Mutational analysis of a nanobody designed against a bacterial corrinoid adenosyltransferase

A loop glutamate is the most distinctive residue of the site considered here on a bacterial corrinoid adenosyltransferase. Its glycine-rich loop lies beside helices that mix further acidic side chains with leucines and a threonine.

Target sequence: MFYTGKGDNGTTSTFGSCDQRISKSSAVTEALGTLDEVNSFLGVVKMHTRAREMFVSGTEGTLFELVDAVQQNLFIVQAEVAGADKHIEEGKVVEIETLINAIEADLPPIKSFFVSGGTELTALVDFARTLSRRAERRVVAVTEEADTARGESPERVQKISKYTLAYLNRLSSLLYAIARQVNHKSGITEEQPHY

Starting nanobody (VHH) sequence: QVQLQESGGGLVQAGGSLRLSCTTSGFRSKPNDASWFRQAPGEEREFVGAINWDGDSTDYADSVKGRFTISRDNAKNTFYLQMNSLKTEDTAVYYCAKPRLPTGSRSPSEYDYWGQGTQVTVSS

Predicted complex (target, then binder):
């Protein structure tokens, strides 16, 4: 059933507290909502990678495969924030750092800010990047609420793994690198803003 | 065609040393990262070790740590496994493997490209 009415009074359920109603405006609810936004939007990005097969610089994988892998990792993050016993492992942080470095090594030096866009795919990736930054801030807010809630049995409030936070921090850098790679491989000369 | 080819296997007495090579070809990028696995008869493939993209990070299974060393020669598109202080339990077919995208996992399922394997036999 895609609709239940259980959220009609402004509350929702999370995995770790499925018998507890949590306000839709809570830090956990905001984090889950923004994570769902970025993950869903990456689905749009992924479909746009099908029209043009582009390989990730320094690897044997395609952009489609990379975006799909990020979506899978975001499901782990969403489960963790919802209270499941799951988290991003250190190996995933190493993977994303390796990807960023490989892509950047194949690009011209980054001079300063660029006006977003260039190709439709580039623009979509850059928008995904901004969504990922907002989702990261919301997840950080979950950790800050947990720290402040000390006397509420902090061990029962969802603790977000340091590796999950590191992964989210790197994700915007990865999406930035991908956007630059897409423009570069498409022959686009990126423009600085006019002040 | 992407290819990995192991060489250097053979028979060696316990306490001895052996150096395996993995020559790569057909990859879109230089082979900066790779992993070694091994499989003894009747067992699953076991992670032996990996070298990352920049060569600064290596990861070794506890059973080989301190005895085995992974290195690479990018000019020759070759990875090496130096095996010292060999034990009879090191007897296995050794494989090199690479993923399509970088992985931090020790699971064989995360690796897409495999060599044919080379037999290492350690006699007592």
């Amino acid at each position: 059933m895609f609709y239940t009415g259980k959220g009609d009074n402004g509350t929702t359920s999370t995995f770790g507290s499925c018998d507890q109603r949590i306000s839709k405006s809570s830090a956990v609810t905001e984090a889950l909502g923004t994570l769902d936004e970025v993950n869903s939007f990456l689905g749009v990005v992924k479909m746009h990678t099908r029209a043009r097969e582009m390989f990730v610089s320094g690897t044997e994988g395609t952009l489609f495969e990379l975006v799909d892998a990020v979506q899978q990792n975001l499901f782990i993050v969403q489960a963790e924030v919802a209270g499941a016993d799951k988290h991003i492992e250190e190996g995933k942080v190493v993977e994303i750092e390796t990807l960023i470095n490989a892509i950047e090594a194949d690009l011209p030096p980054i001079k300063s800010f660029f006006v977003s866009g260039g190709t439709e795919l580039t623009a979509l990736v850059d928008f995904a990047r901004t969504l990922s930054r907002r989702a990261e801030r919301r997840v950080v807010a979950v950790t800050e609420e947990a720290d402040t809630a000390r006397g509420e049995s902090p061990e029962r409030v969802q603790k977000i793994s340091k590796y999950t936070l590191a992964y989210l921090n790197r994700l915007s850098s990865l999406l930035y690198a991908i956007a630059r790679q897409v423009n570069h491989k498409s022959g686009i000369t990126e423009e600085q803003p006019h002040y | 065609q992407v290819q990995l080819q192991e060489s250097g296997g053979g028979l060696v007495q316990a306490g001895g040393s052996l150096r395996l090579s993995c020559t790569t070809s057909g990859f879109r990028s230089k082979p900066n990262d790779a992993s070694w696995f091994r499989q003894a008869p009747g067992e699953e493939r076991e992670f032996v070790g990996a070298i990352n993209w920049d060569g600064d990070s290596t990861d070794y299974a506890d059973s080989v740590k301190g005895r085995f060393t992974i290195s690479r020669d990018n000019a020759k598109n070759t990875f090496y496994l130096q095996m010292n202080s060999l034990k009879t339990e090191d007897t296995a077919v050794y494989y090199c493997a690479k993923p399509r995208l970088p992985t931090g996992s020790r699971s064989p399922s995360e690796y897409d490209y495999w060599g044919q394997g080379t037999q290492v036999t350690v006699s007592s």

Numbering is sequential along each chain and follows no antibody scheme. The glutamate, target E60, initially meets binder F27, R28 and S29 in CDR1 and R100 and Y113 in CDR3. Binder L101 and P102 lie between the target's loop and helices, while binder W53 (CDR2), T103 and G104 reach the helix bearing target E95 and T98.

All structures and binding effects come from a computational model, and none is measured. Each step mutates the running best and is compared with it.

1. G55V, in CDR2, is expected to enhance affinity and becomes the running best. The glycine has no stable contact, whereas valine rests against target E97. Binder N52 and D54 now engage target T98, the former through a hydrogen bond, while binder W53 leaves target T98 and A102. The gain may reflect both the added nonpolar surface and a repositioned loop.

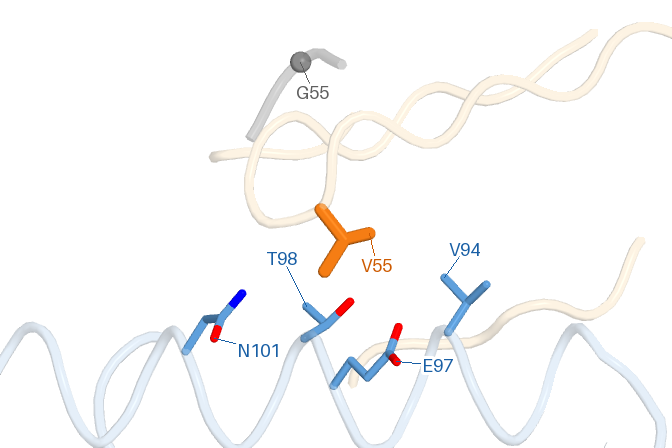
G55V near target V94, E97, T98 and N101, with the old binder laid onto the new pose (old side chain gray, new orange, target residues blue). Throughout, dashed lines are the polar contacts of just the one model drawn; the text goes by what most predictions agree on, which may be fewer bonds.

2. N52Y/P102Q gives a predicted loss and is set aside. Tyrosine trades the hydrogen bond to target T98 for packing against target V94. Glutamine keeps target T98 and L99 and bonds to the backbone of target G58, but leaves T59. Binder W53 returns to the helix as D54 and V55 lose their hold, so a disturbed CDR2 may contribute.

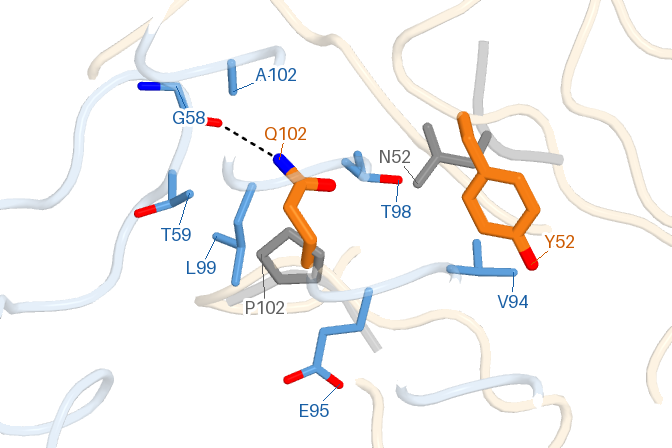
N52Y/P102Q with target G58, T59, V94, T98 and L99.

3. P102F/S105L is predicted to weaken binding greatly and is discarded. Phenylalanine reaches target L66, A69 and E95 but gives up the proline's contacts with T59 and T98, and binder T103 loses its hydrogen bond to target E95. Leucine, like serine, only grazes E95. The new hydrophobic contacts may not make up for the loop shape that proline imposes.

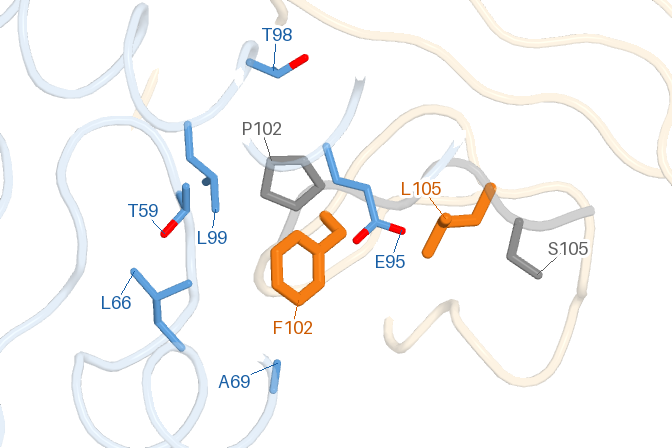
P102F/S105L with target T59, L66, A69, E95, T98 and L99.

4. S105N leaves predicted affinity essentially unchanged, and the running best stands. Both small polar side chains merely brush target E95, consistent with a peripheral position in CDR3.

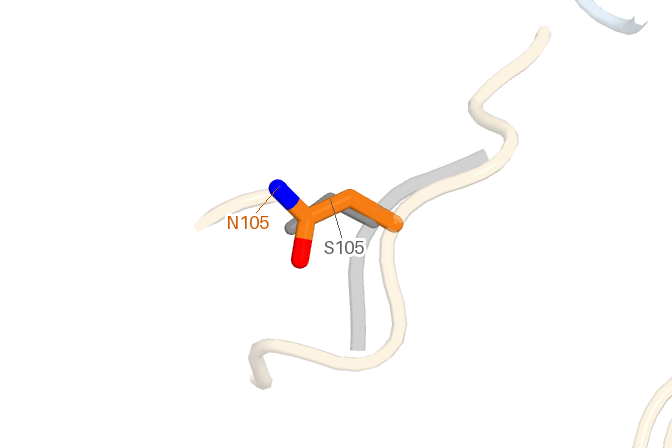
S105N, with no target residue near enough to be drawn.

5. S57I/R100E is far inferior by the score and is dropped. The variant cannot be placed reliably on the target. In the running best, binder S57 hardly reaches target V94, but R100 hydrogen-bonds to the backbone of target E60 and G61 and forms a salt bridge with E65. Reversing its charge between two glutamates is a plausible cause, though not an isolated one.

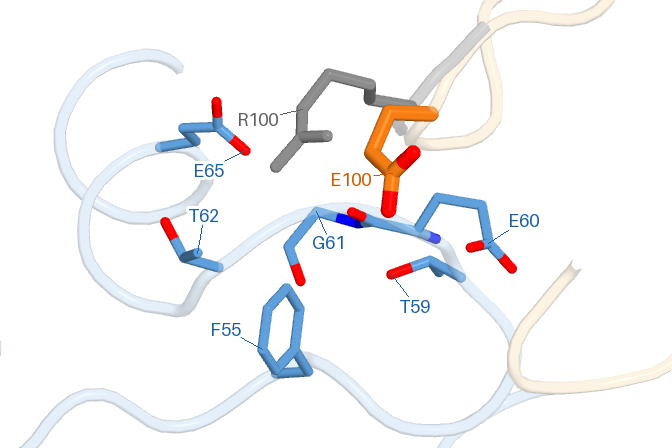
R100E laid onto the earlier design's pose, near target F55, E60, G61 and E65.

6. With R28G/N52D, predicted affinity is much lower, and neither mutation is kept. The pose is again uncertain, so only the old contacts offer guidance. Glycine removes the side chain that lies against target F55 and E60, while aspartate puts the partner of target T98 under a negative charge beside an acidic helix.

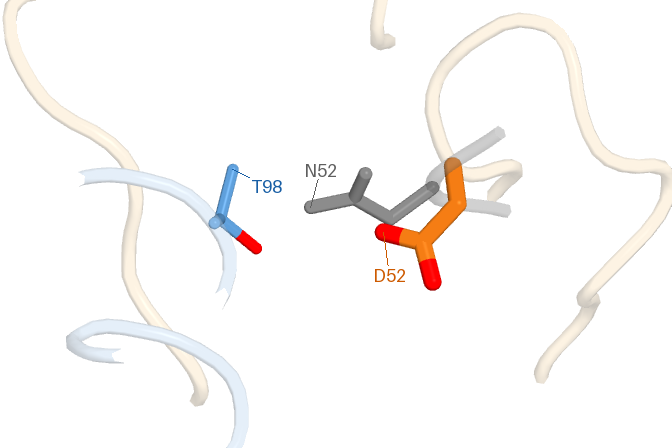
N52D laid onto the earlier design's pose, beside target T98.

7. D33S, in CDR1, brings a predicted gain and joins G55V in the running best. Neither residue touches the target consistently, so contacts do not explain the result. Removing a negative charge may ease the approach to an acidic surface.

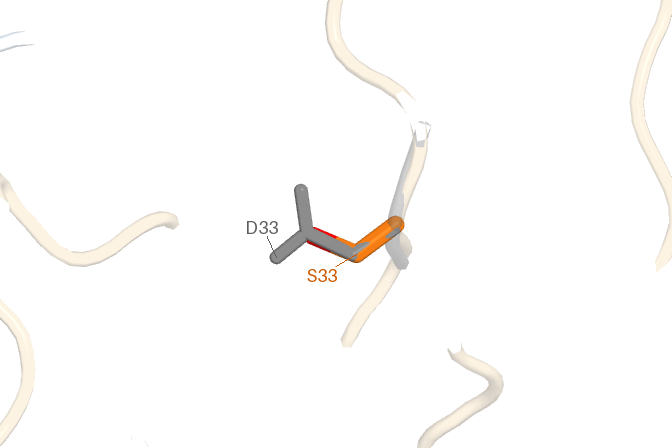
D33S, with no target residue within drawing range.

8. Y113A is expected to reduce affinity, and the tyrosine stays. Its ring, at the end of CDR3, lies against target E60, whereas alanine makes no lasting contact. This single mutation suggests that the ring helps enclose the glutamate.

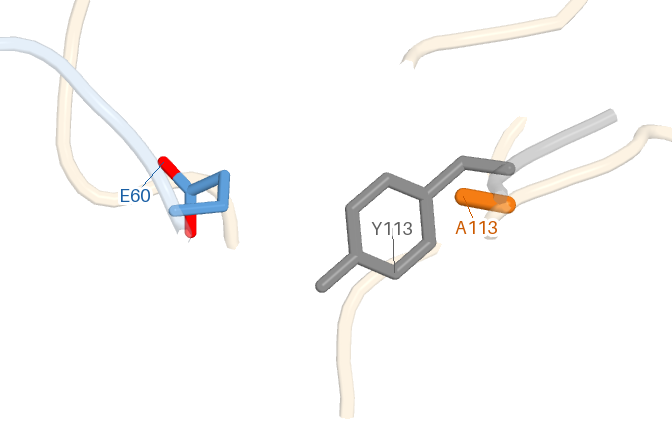
Y113A beside target E60.

9. R28Y/T103K produces a large predicted loss and is rejected. No dependable pose emerges. Tyrosine replaces a flexible cation that sits against target F55 and E60, and lysine replaces a threonine that by now only skims target E95. Net charge is preserved, which suggests that shape or the placement of charge matters.

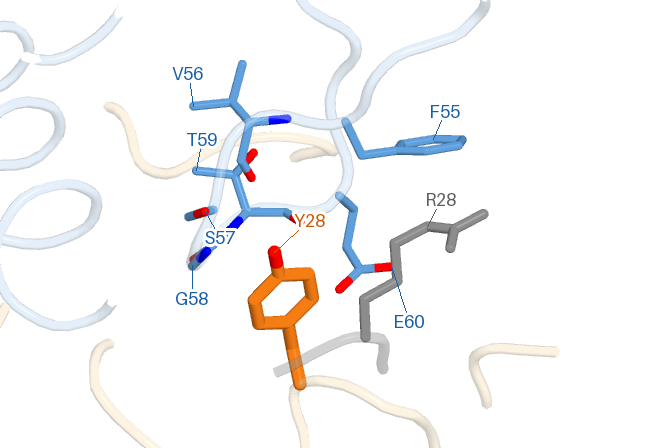
R28Y laid onto the earlier design's pose, along the target loop from F55 to E60.

10. S29Y/R100H is predicted to weaken binding and is not retained. Tyrosine stays against target G58 but loses the serine's hydrogen bond to its backbone. Histidine preserves the backbone pairing with target E60 and G61, yet drops a further bond to E60 and replaces the E65 salt bridge with a hydrogen bond. Either mutation could account for the loss.

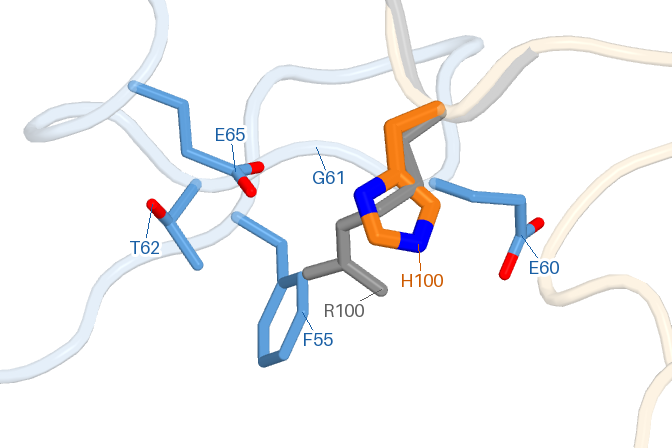
R100H with target F55, E60, G61, T62 and E65.

11. R100Y/T103R is expected to reduce affinity sharply, leaving the running best as it is. Tyrosine keeps the backbone pairing and touches target E60 and E65, but cannot form a salt bridge. The new arginine scarcely meets target E95, and binder E110 comes close to that like charge. Lost attraction and added repulsion may both contribute.

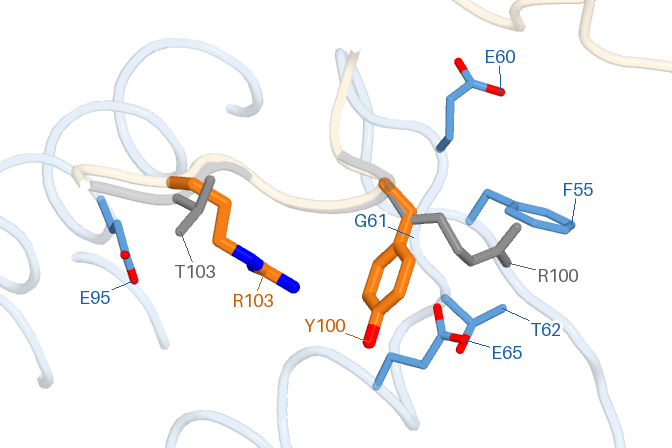
R100Y/T103R with target E60, G61, E65 and E95.

12. L101G/P102A is markedly inferior by the score and is abandoned. Leucine fills the space among target T59, G61, E65 and L66, whereas glycine only brushes G58 and T59. Alanine retains target T98 and L99 but not T59. Backbone hydrogen bonds from binder R100 to target G61 and from binder G104 to target E95 also disappear, suggesting that the original pair both fills the site and shapes CDR3.

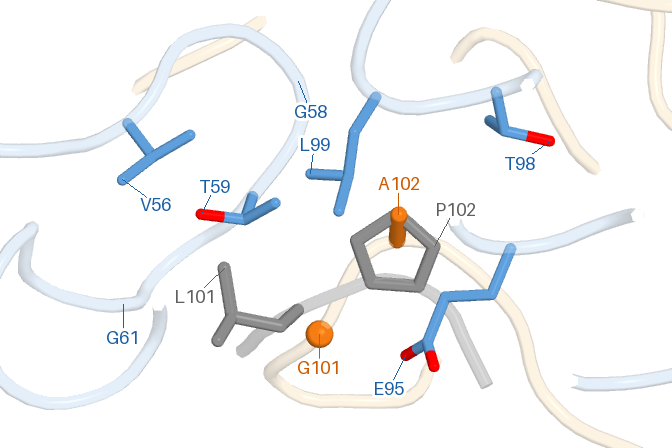
L101G/P102A with target G58, T59, G61, E95, T98 and L99.

13. For F27Y/V55Q the predicted loss is large, and both mutations are discarded. Tyrosine meets target E60 just as phenylalanine does. Glutamine loses the valine's contact with target E97, and binder D54 releases target T98 and N101. The contacts point toward CDR2, although a cost from the added hydroxyl cannot be excluded.

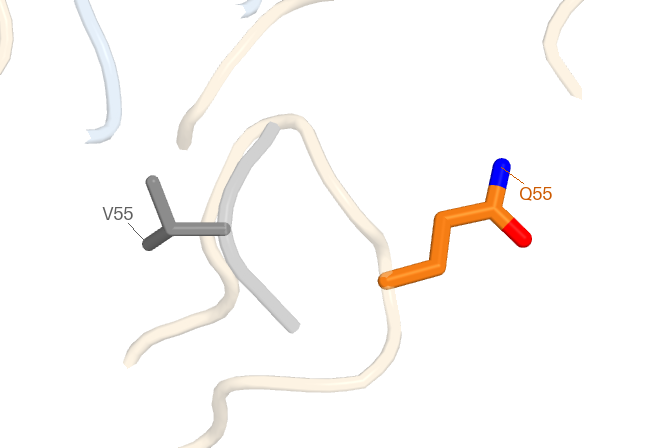
V55Q, with the old binder laid onto the new pose and no target residue close enough to show.

14. T103Y is predicted to weaken binding substantially, so threonine remains. Tyrosine lies against target E95, which threonine hardly touches, and this added contact does not explain the loss. A bulky ring may be difficult to accommodate in this part of CDR3.

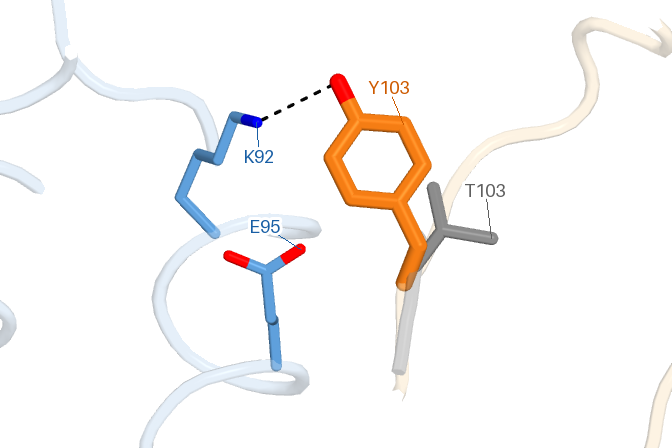
T103Y near target K92 and E95.

15. S29Q is about equal by the score and is not adopted. Glutamine reproduces the serine's packing and hydrogen bond at target G58 and adds a bond to target D106. The cost of ordering a longer polar side chain may offset that addition.

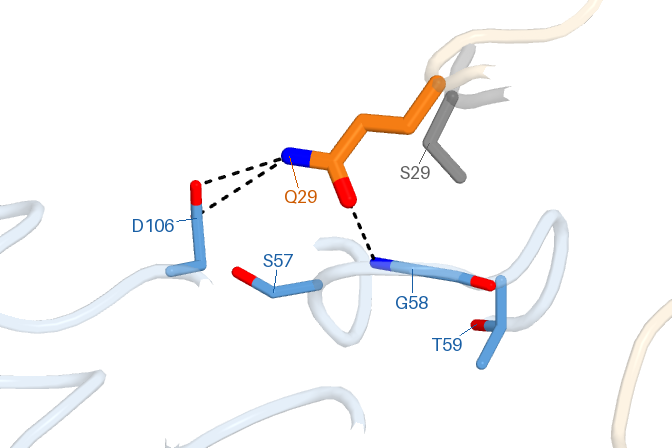
S29Q with target S57, G58, T59 and D106.

16. After R100N/T103H, predicted affinity is far lower, and the running best holds. Asparagine maintains the backbone pairing with target E60 and G61 but loses the additional E60 hydrogen bond and the E65 salt bridge. Histidine settles against target E95, as tyrosine does in step 14, so both mutations may carry a cost.

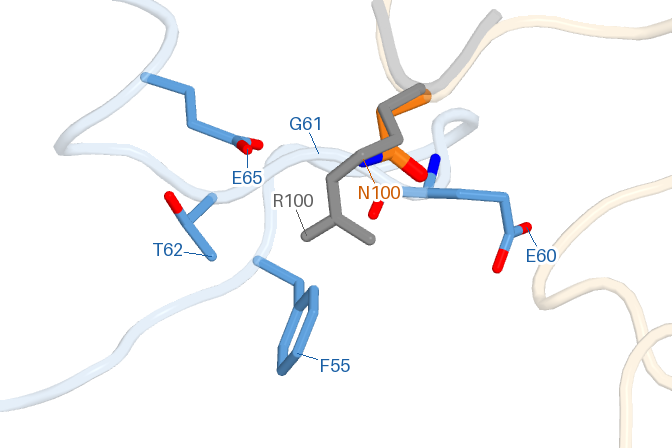
R100N with target F55, E60, G61, T62 and E65.

17. V55N yields a predicted loss, and valine is kept. Asparagine fails to hold target E97, and binder N52 and D54 lose their hydrogen bonds to target T98 and N101, respectively. New contacts from binder S29 to target T59 and E60 do not compensate. Compared with glycine, glutamine and asparagine, the branched nonpolar valine appears to seat CDR2 better on the helix.

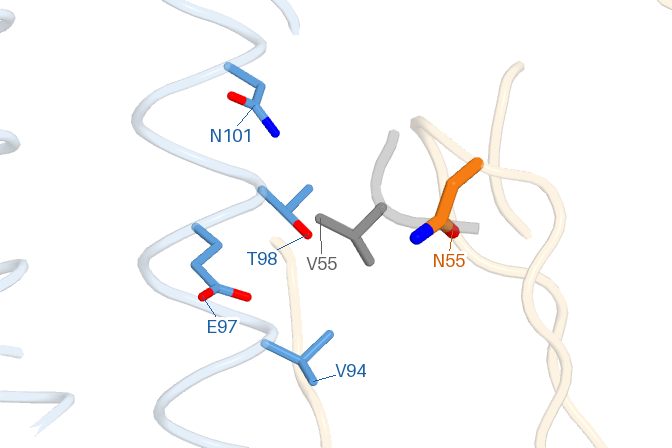
V55N near target V94, E97, T98 and N101.

18. W53L/S105N is predicted to strengthen binding greatly and becomes the running best. Neither tryptophan nor leucine has a stable target contact here, binder position 105 still only grazes target E95, and binder S29 loses its packing against target G58. The contacts therefore leave the gain unexplained. The neutral result of step 4 hints at a role for W53L, but that step precedes D33S, and the two mutations may act together.

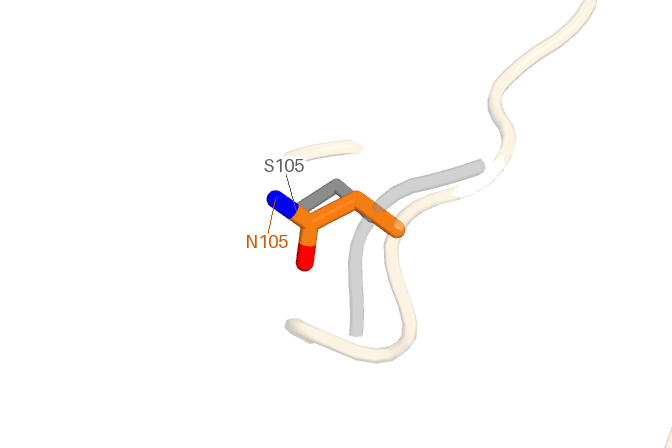
S105N, shown without target residues because none lies close enough.

The best design overall is G55V/D33S/W53L/S105N. Its predicted affinity is far higher than that of the starting nanobody, and its interface is modelled with confidence.

Final sequence: QVQLQESGGGLVQAGGSLRLSCTTSGFRSKPNSASWFRQAPGEEREFVGAINLDVDSTDYADSVKGRFTISRDNAKNTFYLQMNSLKTEDTAVYYCAKPRLPTGNRSPSEYDYWGQGTQVTVSS

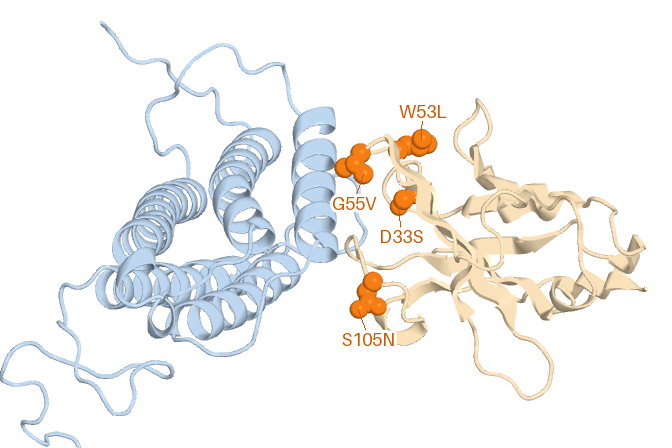
The final complex, with the target pale blue, the binder pale orange and the side chains that differ from the start as orange spheres.

The predictions favor a binder that surrounds target E60 with F27, R28, R100 and Y113, using R100 both to pair with the loop backbone and to form a salt bridge with target E65. Between the target's loop and helices they favor the nonpolar bulk of binder L101 and the rigidity of P102, followed by a small T103 and a G104 backbone bond to target E95. In CDR2 they favor a compact nonpolar V55 against target E97, with binder N52 and D54 engaging target T98 and N101. Binder S33 and the L53/N105 pair are also preferred, despite making little or no contact.

The predictions argue against a polar amide at binder position 55, a bulky ring at 103 and truncation at 113. Every variant replacing binder R28, N52, R100, L101 or P102 also fares worse, although that evidence comes only from paired mutations. On this target, added contacts alone do not ensure higher predicted affinity.